# Fitting an antibody to a BrnT family toxin

How can a binder cover an oily patch while accommodating the charges beside it? This site on a BrnT family toxin from Pseudomonadota mixes hydrophobic side chains, which favor burial, with acidic and basic ones, which need water or a polar partner.

Target sequence: MDYIKKKEFEWDEDKNSKCKKLRGFQFKDITNAFLDPHRCITPDTRHDYGEERFELLAKHDEILFVVIYTFREEAIRIISARKANEREKKRYKNHAHYG

Starting antibody Fv: VH: DVQLQESGPSLVKPSQTLSLTCSVTGDSILLDAWSWIRKFPGNRLEYMGYVLEPDVIFYNPSLKSRISITRDTSKNQYYLDLNSVTTEDTATYYCANYASSYWGQGTLVTVSA VL: DIVLTQSPATLSVTPGNSVSLSCRASQSVGKFLHWYQQKSHESPRLLIKYASESASGIPSRFSGSGSGTDFTLSINSVETEDFGMYFCQQRHSRNSTFGGGTKLEIK

Predicted structure:
């Protein structure tokens, strides 16, 4: 097992299981989206989670994902993940051309 | 193991720009957010801000017009620029990861005529 | 800005005795409160994260409690190596802030 990814990522297993059941993928399956050179990151200031969170809009295996995450002492904590909608795909495409 | 090391001048004249470098070894800076924190004489700590992406940054509002935090992922370094310094900016400057579980050793910067 | 007030400013203790250090926040920070130790000529060292979780490699004599606005760092059976400064930090807001510190010194 490539444990650099285990050391760098963590999540709530109940949320991961719900994601697998409802959306057909696990958080571990999309950690490589963080390495997308065309990724878009936006601070998520719309909700009070008690800590700062970030939205990642990024590709893995030609699929665009939206990932809510934050930082912990030794890891990136994935809070939630889903596939991007059409508006988000356009935002990603525009960012890659200008960014 | 992840290690952070501050470098830069130890003496800066008033009105000049204080420029510091944090060199990170043992991990890539690409995926984390990276902070600057300073400690004044008298043991008061101030969070200065962070950089995550070139366009995803936070600056302490008390410093917002004077501070810039940038990074160079090819050198695995990130930087602090603090403009228009005064003697009140004399402090020990630390680099740290966002969660502040890794800290550099700190560098004392004195602002004096 | 969220103000963190630490008390007492200085705490003198004989090694072997136990102490408690206080950190009070001007508004609720939930459990997003962290404690650091800083000895002379050293960098801050993370002791307690999220109010009550021990950081990696921290002796069990250090413990934290509290939530919301009132937080306590406890040191059971203080050792000579424990003397130094102790700071609390909130990371509830983007504009993170630190307390003014408590100096732990030998009585």
């Amino acid at each position: 097992m490539d444990y650099i990814k285990k050391k760098e990522f963590e999540w709530d297993e109940d949320k991961n299981s719900k994601c697998k059941k409802l959306r057909g993928f696990q958080f571990k399956d999309i950690t490589n989206a963080f390495l997308d050179p065309h990724r878009c990151i936006t601070p998520d200031t719309r909700h009070d989670y008690g800590e700062e969170r970030f939205e990642l809009l990024a590709k893995h295996d030609e699929i665009l994902f939206v990932v809510i995450y934050t930082f912990r002492e030794e890891a990136i904590r994935i809070i939630s993940a889903r596939k991007a909608n059409e508006r988000e795909k356009k935002r990603y495409k525009n960012h890659a051309h200008y960014g | 193991d992840v290690q952070l090391q501050e470098s830069g001048p130890s003496l800066v004249k008033p009105s000049q720009t204080l420029s510091l470098t944090c060199s990170v070894t043992g991990d890539s800076i690409l995926l984390d957010a990276w902070s600057w924190i300073r400690k004044f004489p008298g043991n008061r700590l101030e969070y200065m801000g962070y950089v995550l992406e070139p366009d995803v940054i936070f600056y302490n509002p008390s410093l917002k017009s004077r501070i810039s935090i940038t990074r160079d992922t090819s050198k695995n370094q990130y930087y602090l620029d603090l403009n228009s310094v005064t003697t009140e900016d004399t402090a020990t400057y630390y680099c740290a990861n966002y969660a502040s579980s890794y800290w550099g050793q700190g560098t004392l910067v004195t602002v004096s005529a | 800005d969220i103000v963190l007030t630490q008390s007492p400013a200085t705490l003198s203790v004989t090694p072997g005795n136990s102490v408690s250090l206080s950190c009070r926040a001007s508004q609720s920070v939930g459990k997003f409160l962290h404690w650091y130790q800083q000895k002379s000529h050293e960098s801050p060292r993370l002791l307690i994260k999220y109010a009550s979780e021990s950081a990696s490699g921290i002796p069990s004599r250090f413990s934290g409690s509290g939530s919301g606005t009132d937080f306590t760092l406890s040191i059971n059976s203080v050792e000579t190596e424990d003397f130094g400064m102790y700071f609390c930090q909130q990371r509830h807001s983007r504009n993170s802030t630190f307390g003014g510190g408590t100096k732990l010194e030998i009585k």

All structures and outcomes here are computational predictions, not measured results. Numbering is sequential along each chain, and antibody residues are labelled heavy or light. Each variant is compared with the template, the best design so far.

## The hydrophobic patch and target E52

Q: Heavy L30 only grazes target L35 and R39. What happens when heavy L30G removes its side chain?

A: The variant ranks worse. The glycine backbone hydrogen-bonds to target R39, but neighboring heavy L31 loses contact with target I76. A side chain here may help position the loop.

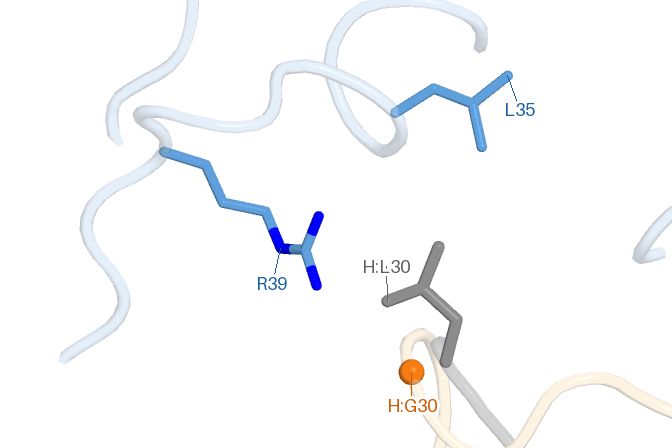
Heavy L30G beside target L35 and R39, with the old side chain in gray, the new residue in orange and target residues in blue. Only one of the repeated predictions is pictured each time, with dashes for its possible hydrogen bonds; the discussion ignores those that don't recur across predictions.

Q: Heavy L31 rests against target F34, L35 and I76, while light R94 forms a salt bridge with target E52. How do heavy L31V and light R94H fare together?

A: Predicted binding is weaker. Valine trades target L35 for K7, and histidine touches target E52 without a salt bridge. Poorer hydrophobic coverage may be responsible, though neither mutation is tested alone.

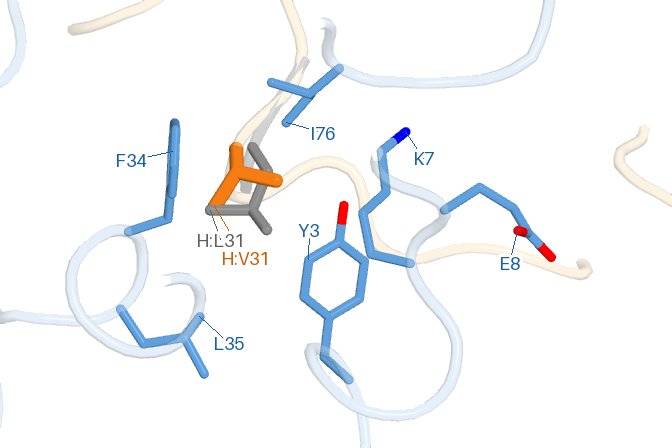
Heavy L31V among target K7, F34, L35 and I76.

Q: Heavy Y50 hydrogen-bonds to target E52 and touches target F54, while heavy Y102 hydrogen-bonds to target E74. What do heavy Y50F and Y102Q do?

A: They are predicted to destabilize the complex. Phenylalanine keeps only target F54, glutamine finds no lasting partner, and heavy Y98 also loses its hydrogen bond to target E52. Depriving the glutamates of donors probably contributes.

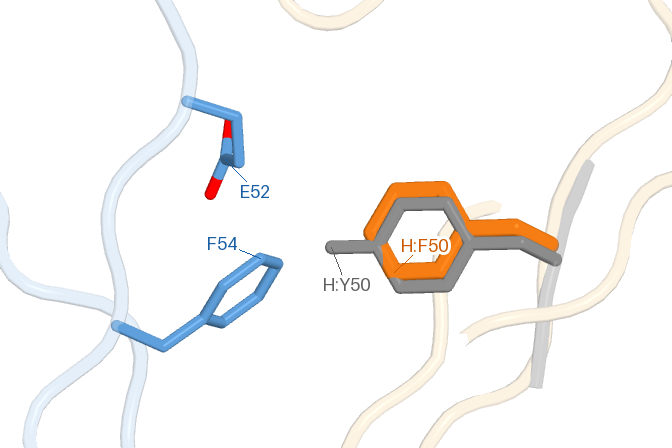
Heavy Y50F beside target E52 and F54.

Q: Heavy L31 sits in the hydrophobic patch, heavy D55 brushes target H95, and light R91 skims target G50 and E51. What follows from heavy L31S, heavy D55G and light R91W?

A: This variant ranks far worse. Serine leaves the patch for target K7, glycine has no steady contact, and tryptophan stays peripheral. Light H92 also loses its hydrogen bond to target G50. Losing leucine's burial is a plausible cause, but the effects cannot be separated.

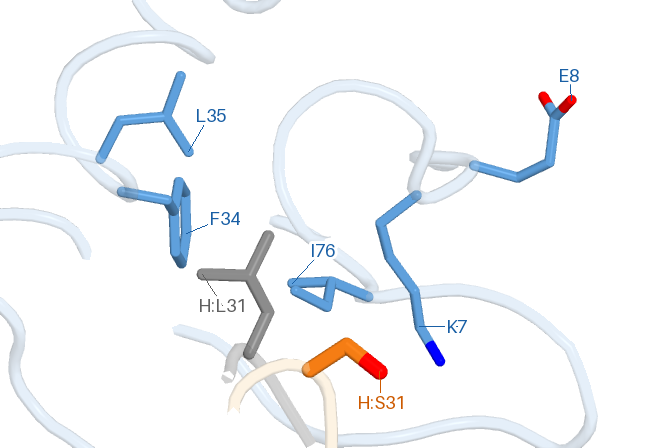
Heavy L31S among target K7, F34, L35 and I76.

Q: Heavy Y98 hydrogen-bonds to target E52 and leans on target F71, while heavy A99 meets target R72 and E73. What about enlarging both, with heavy Y98W and A99L?

A: Predicted binding is much weaker. Tryptophan touches target E52, F54 and F71 without the hydrogen bond, and leucine keeps alanine's partners. The missing hydroxyl, crowding or both may be responsible.

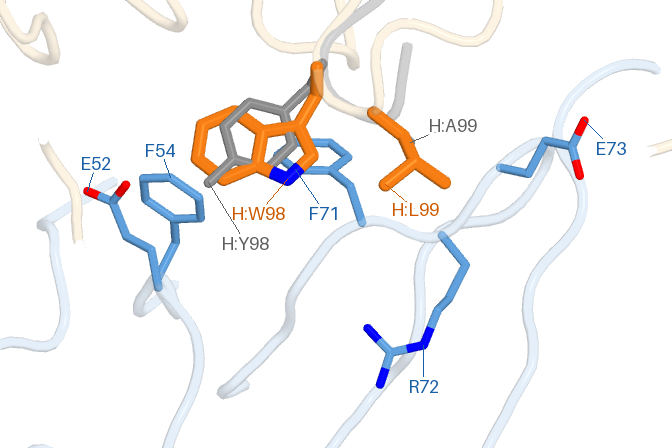
Heavy Y98W and A99L with target E52, F54, F71, R72 and E73.

Q: Heavy Y50 engages target E52 and F54, heavy V56 covers target I41 and P43, and light R91 skims target G50 and E51. How does a variant with heavy Y50T, heavy V56E and light R91H compare?

A: It is inferior by the score, so the starting design remains the template. Threonine loses contact, glutamate keeps only target P43, and histidine just brushes target E52. The lost hydrogen bond and reduced hydrophobic cover may both matter.

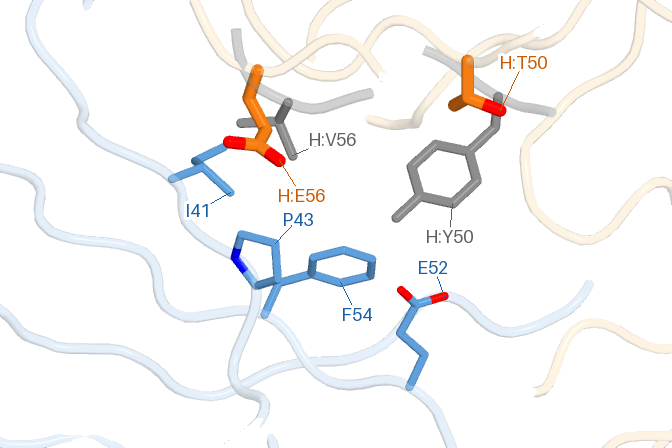
Heavy V56E and Y50T with target I41, P43, E52 and F54.

## Heavy CDR1 and light CDR3

Q: Heavy L30 grazes target L35 and R39, and light H92 hydrogen-bonds to the backbone of target G50. What comes of heavy L30F with light H92R?

A: The pair is predicted to strengthen binding and joins the template. Phenylalanine lies against target L35 and R39, with a backbone hydrogen bond to the latter. Arginine forms a salt bridge with target D48. Either gain could offset the packing lost at target I41, F54 and I76.

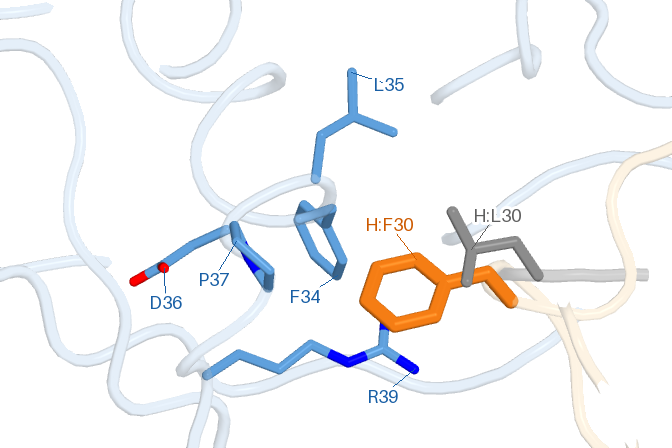
Heavy L30F beside target L35, D36 and R39.

Q: Heavy F30 now covers target L35 and R39, heavy F58 has no steady partner, and light R92 pairs with target D48. What do heavy F30I, heavy F58Y and light R92K change?

A: The variant ranks worse. Isoleucine scarcely reaches target R39, while tyrosine stays unengaged and lysine preserves the salt bridge. This points to the lost ring, without isolating it.

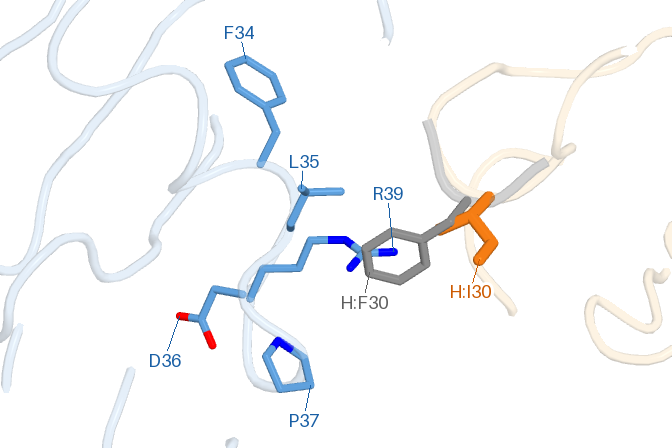
Heavy F30I beside target L35, D36 and R39.

Q: Heavy D27 forms a salt bridge with target K7. What happens when heavy D27Q removes the charge?

A: The variant is superior by the score and becomes the template. Glutamine only brushes target Y3 and K7, so the contacts do not explain the gain.

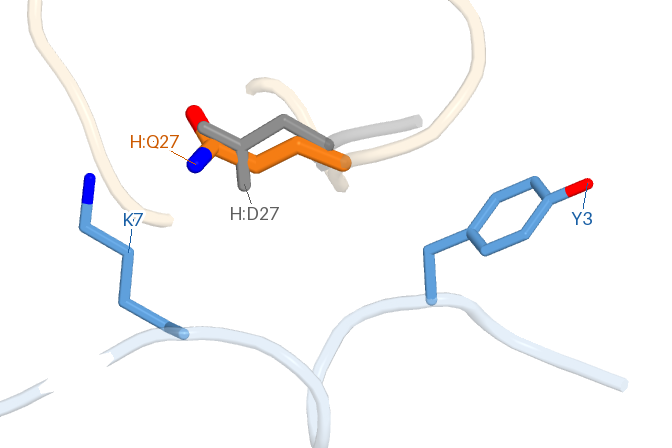
Heavy D27Q near target Y3 and K7.

## The loops around target E51 and E73

Q: Light Y50 rests on target R72. How does the smaller side chain of light Y50V fare?

A: Predicted binding is about the same, and the template stays. Valine makes no lasting contact, suggesting that the ring contributes little.

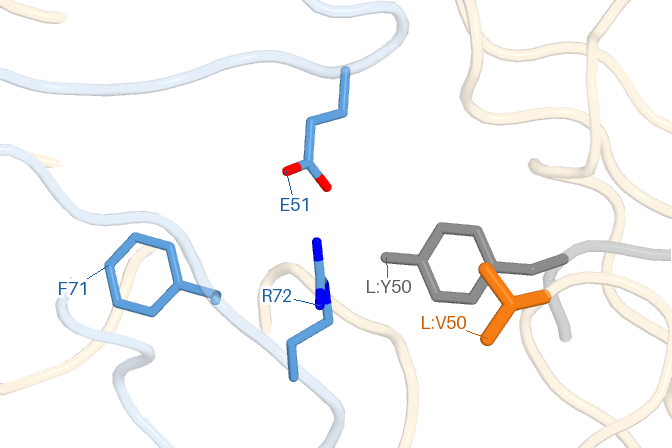
Light Y50V near target E51, F71 and R72.

Q: Light F32 lies against target G50 and E51, and light K49 forms a salt bridge with target E73. What is the effect of light F32Y and K49R?

A: The variant ranks about level, and neither mutation is kept. Arginine preserves the bridge, the new tyrosine hydrogen-bonds to the backbone of target Y49, and light Y50 bonds to target E51. These added bonds may merely replace bonds to water.

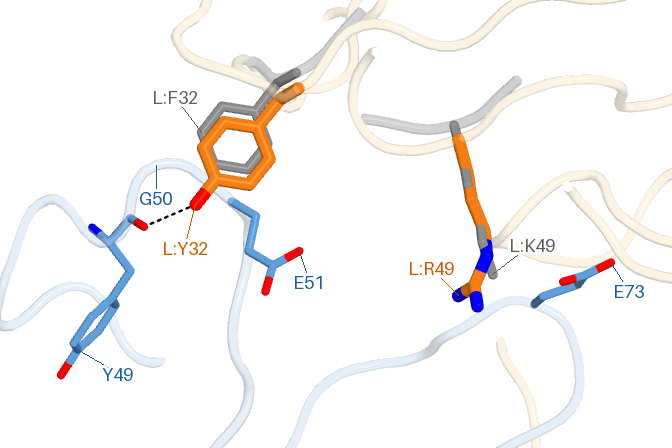
Light F32Y and K49R with target Y49, G50, E51 and E73.

Q: In this template, heavy F30 contacts target L35, D36 and R39, and light Y50 rests on target R72. Where do heavy F30H and light Y50E lead?

A: They are predicted to weaken binding. Histidine adds a hydrogen bond to target R39 but loses target D36. Glutamate forms a salt bridge with target R72 but sits close to target E51. Charge repulsion or the more polar ring may outweigh the new bonds.

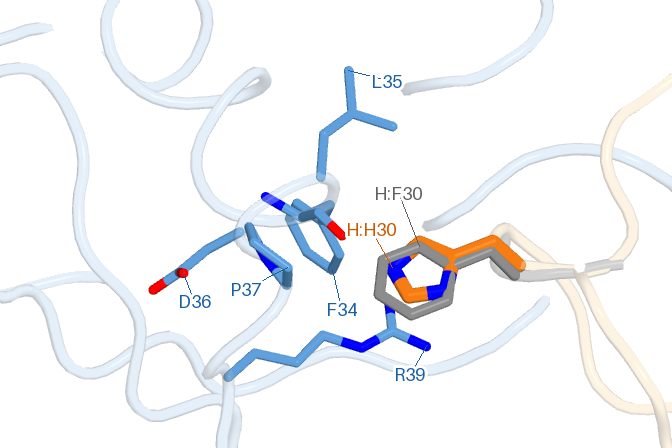
Heavy F30H beside target L35, D36 and R39.

Q: Light S56 hydrogen-bonds through its backbone to target E73. What does light S56H do?

A: The ranking is essentially unchanged, and serine stays. Histidine makes the same backbone bond, which presumably depends little on the side chain.

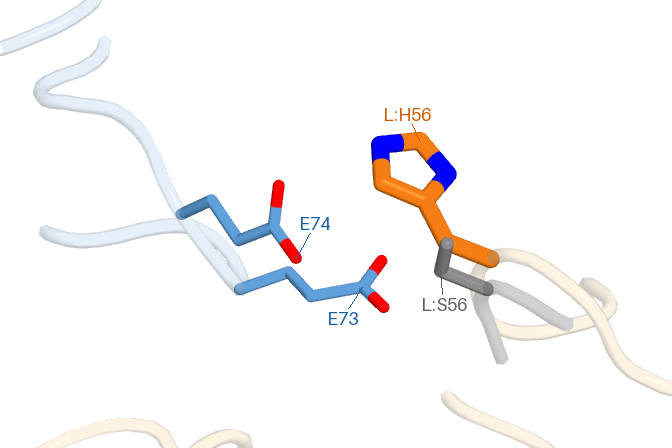
Light S56H near target E73 and E74.

Q: Heavy S100 has no steady partner, heavy S101 touches target E73 and hydrogen-bonds to its backbone, and light R94 forms a salt bridge with target E52. How do heavy S100L, heavy S101A and light R94K fare?

A: They are predicted to stabilize the complex, and all three enter the template. Leucine stays unengaged, while alanine and lysine still touch their partners but lose the hydrogen bond and salt bridge. The contacts offer no explanation, and no single mutation can take credit.

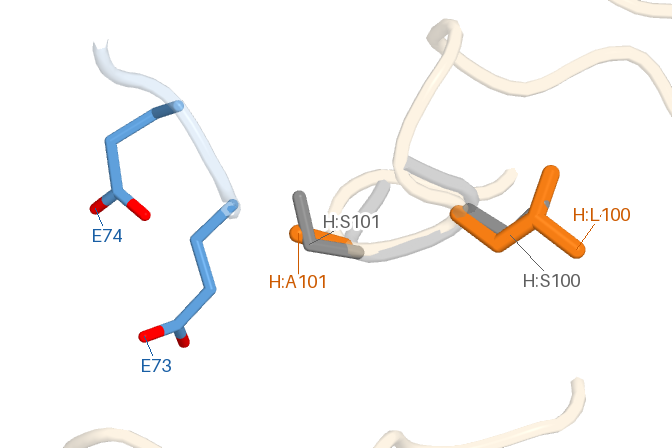
Heavy S101A and S100L near target E73 and E74.

Q: Light Y50 now both touches and hydrogen-bonds to target R72. What happens when light Y50F removes its hydroxyl?

A: Predicted binding hardly changes, and the template keeps tyrosine. Phenylalanine retains the packing alone, so the hydrogen bond appears dispensable.

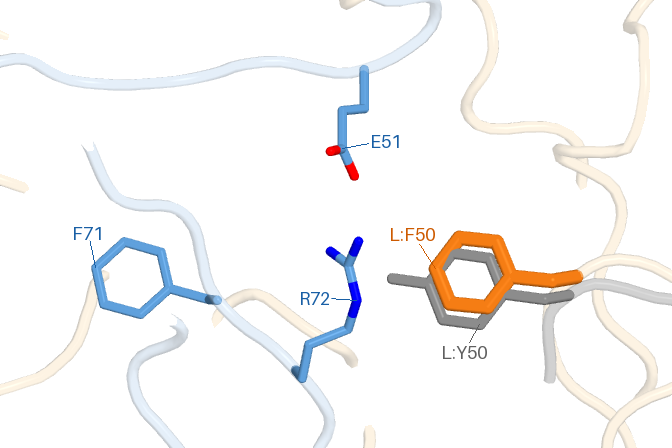
Light Y50F near target E51, F71 and R72.

## The whole interface

The best design ranks far better than the start. It carries heavy D27Q, L30F, S100L and S101A, with light H92R and R94K.

Final sequence: VH: DVQLQESGPSLVKPSQTLSLTCSVTGQSIFLDAWSWIRKFPGNRLEYMGYVLEPDVIFYNPSLKSRISITRDTSKNQYYLDLNSVTTEDTATYYCANYALAYWGQGTLVTVSA VL: DIVLTQSPATLSVTPGNSVSLSCRASQSVGKFLHWYQQKSHESPRLLIKYASESASGIPSRFSGSGSGTDFTLSINSVETEDFGMYFCQQRRSKNSTFGGGTKLEIK

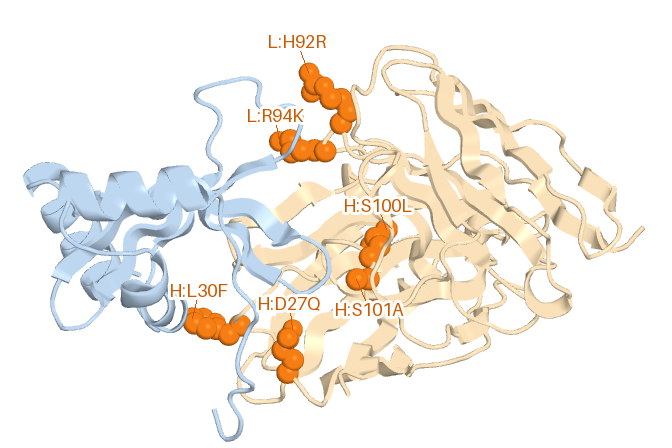
The final complex, with the target in pale blue, the binder in pale orange and side chains that differ from the start as orange spheres.

The predictions favor hydrophobic cover with polar partners alongside. That means phenylalanine at heavy 30 against target L35 and R39, and leucine at heavy 31 against target F34 and L35. Heavy L52 and V56 together cover target I41, P43, F54 and F71, while tyrosines at heavy 50 and 98 offer hydroxyls to target E52. Around them, light R92 pairs with target D48, light K49 with target E73, and heavy E53 with target R39. Glutamine is preferred to aspartate at heavy 27, whereas light 50 and 56 tolerate the uncharged replacements tried.

Although much of the evidence comes from combined mutations, the predictions argue against shrinking heavy 30 or 31, enlarging heavy 98 and 99 together, removing the hydroxyls that meet target E52, or placing glutamate at heavy 56 or light 50.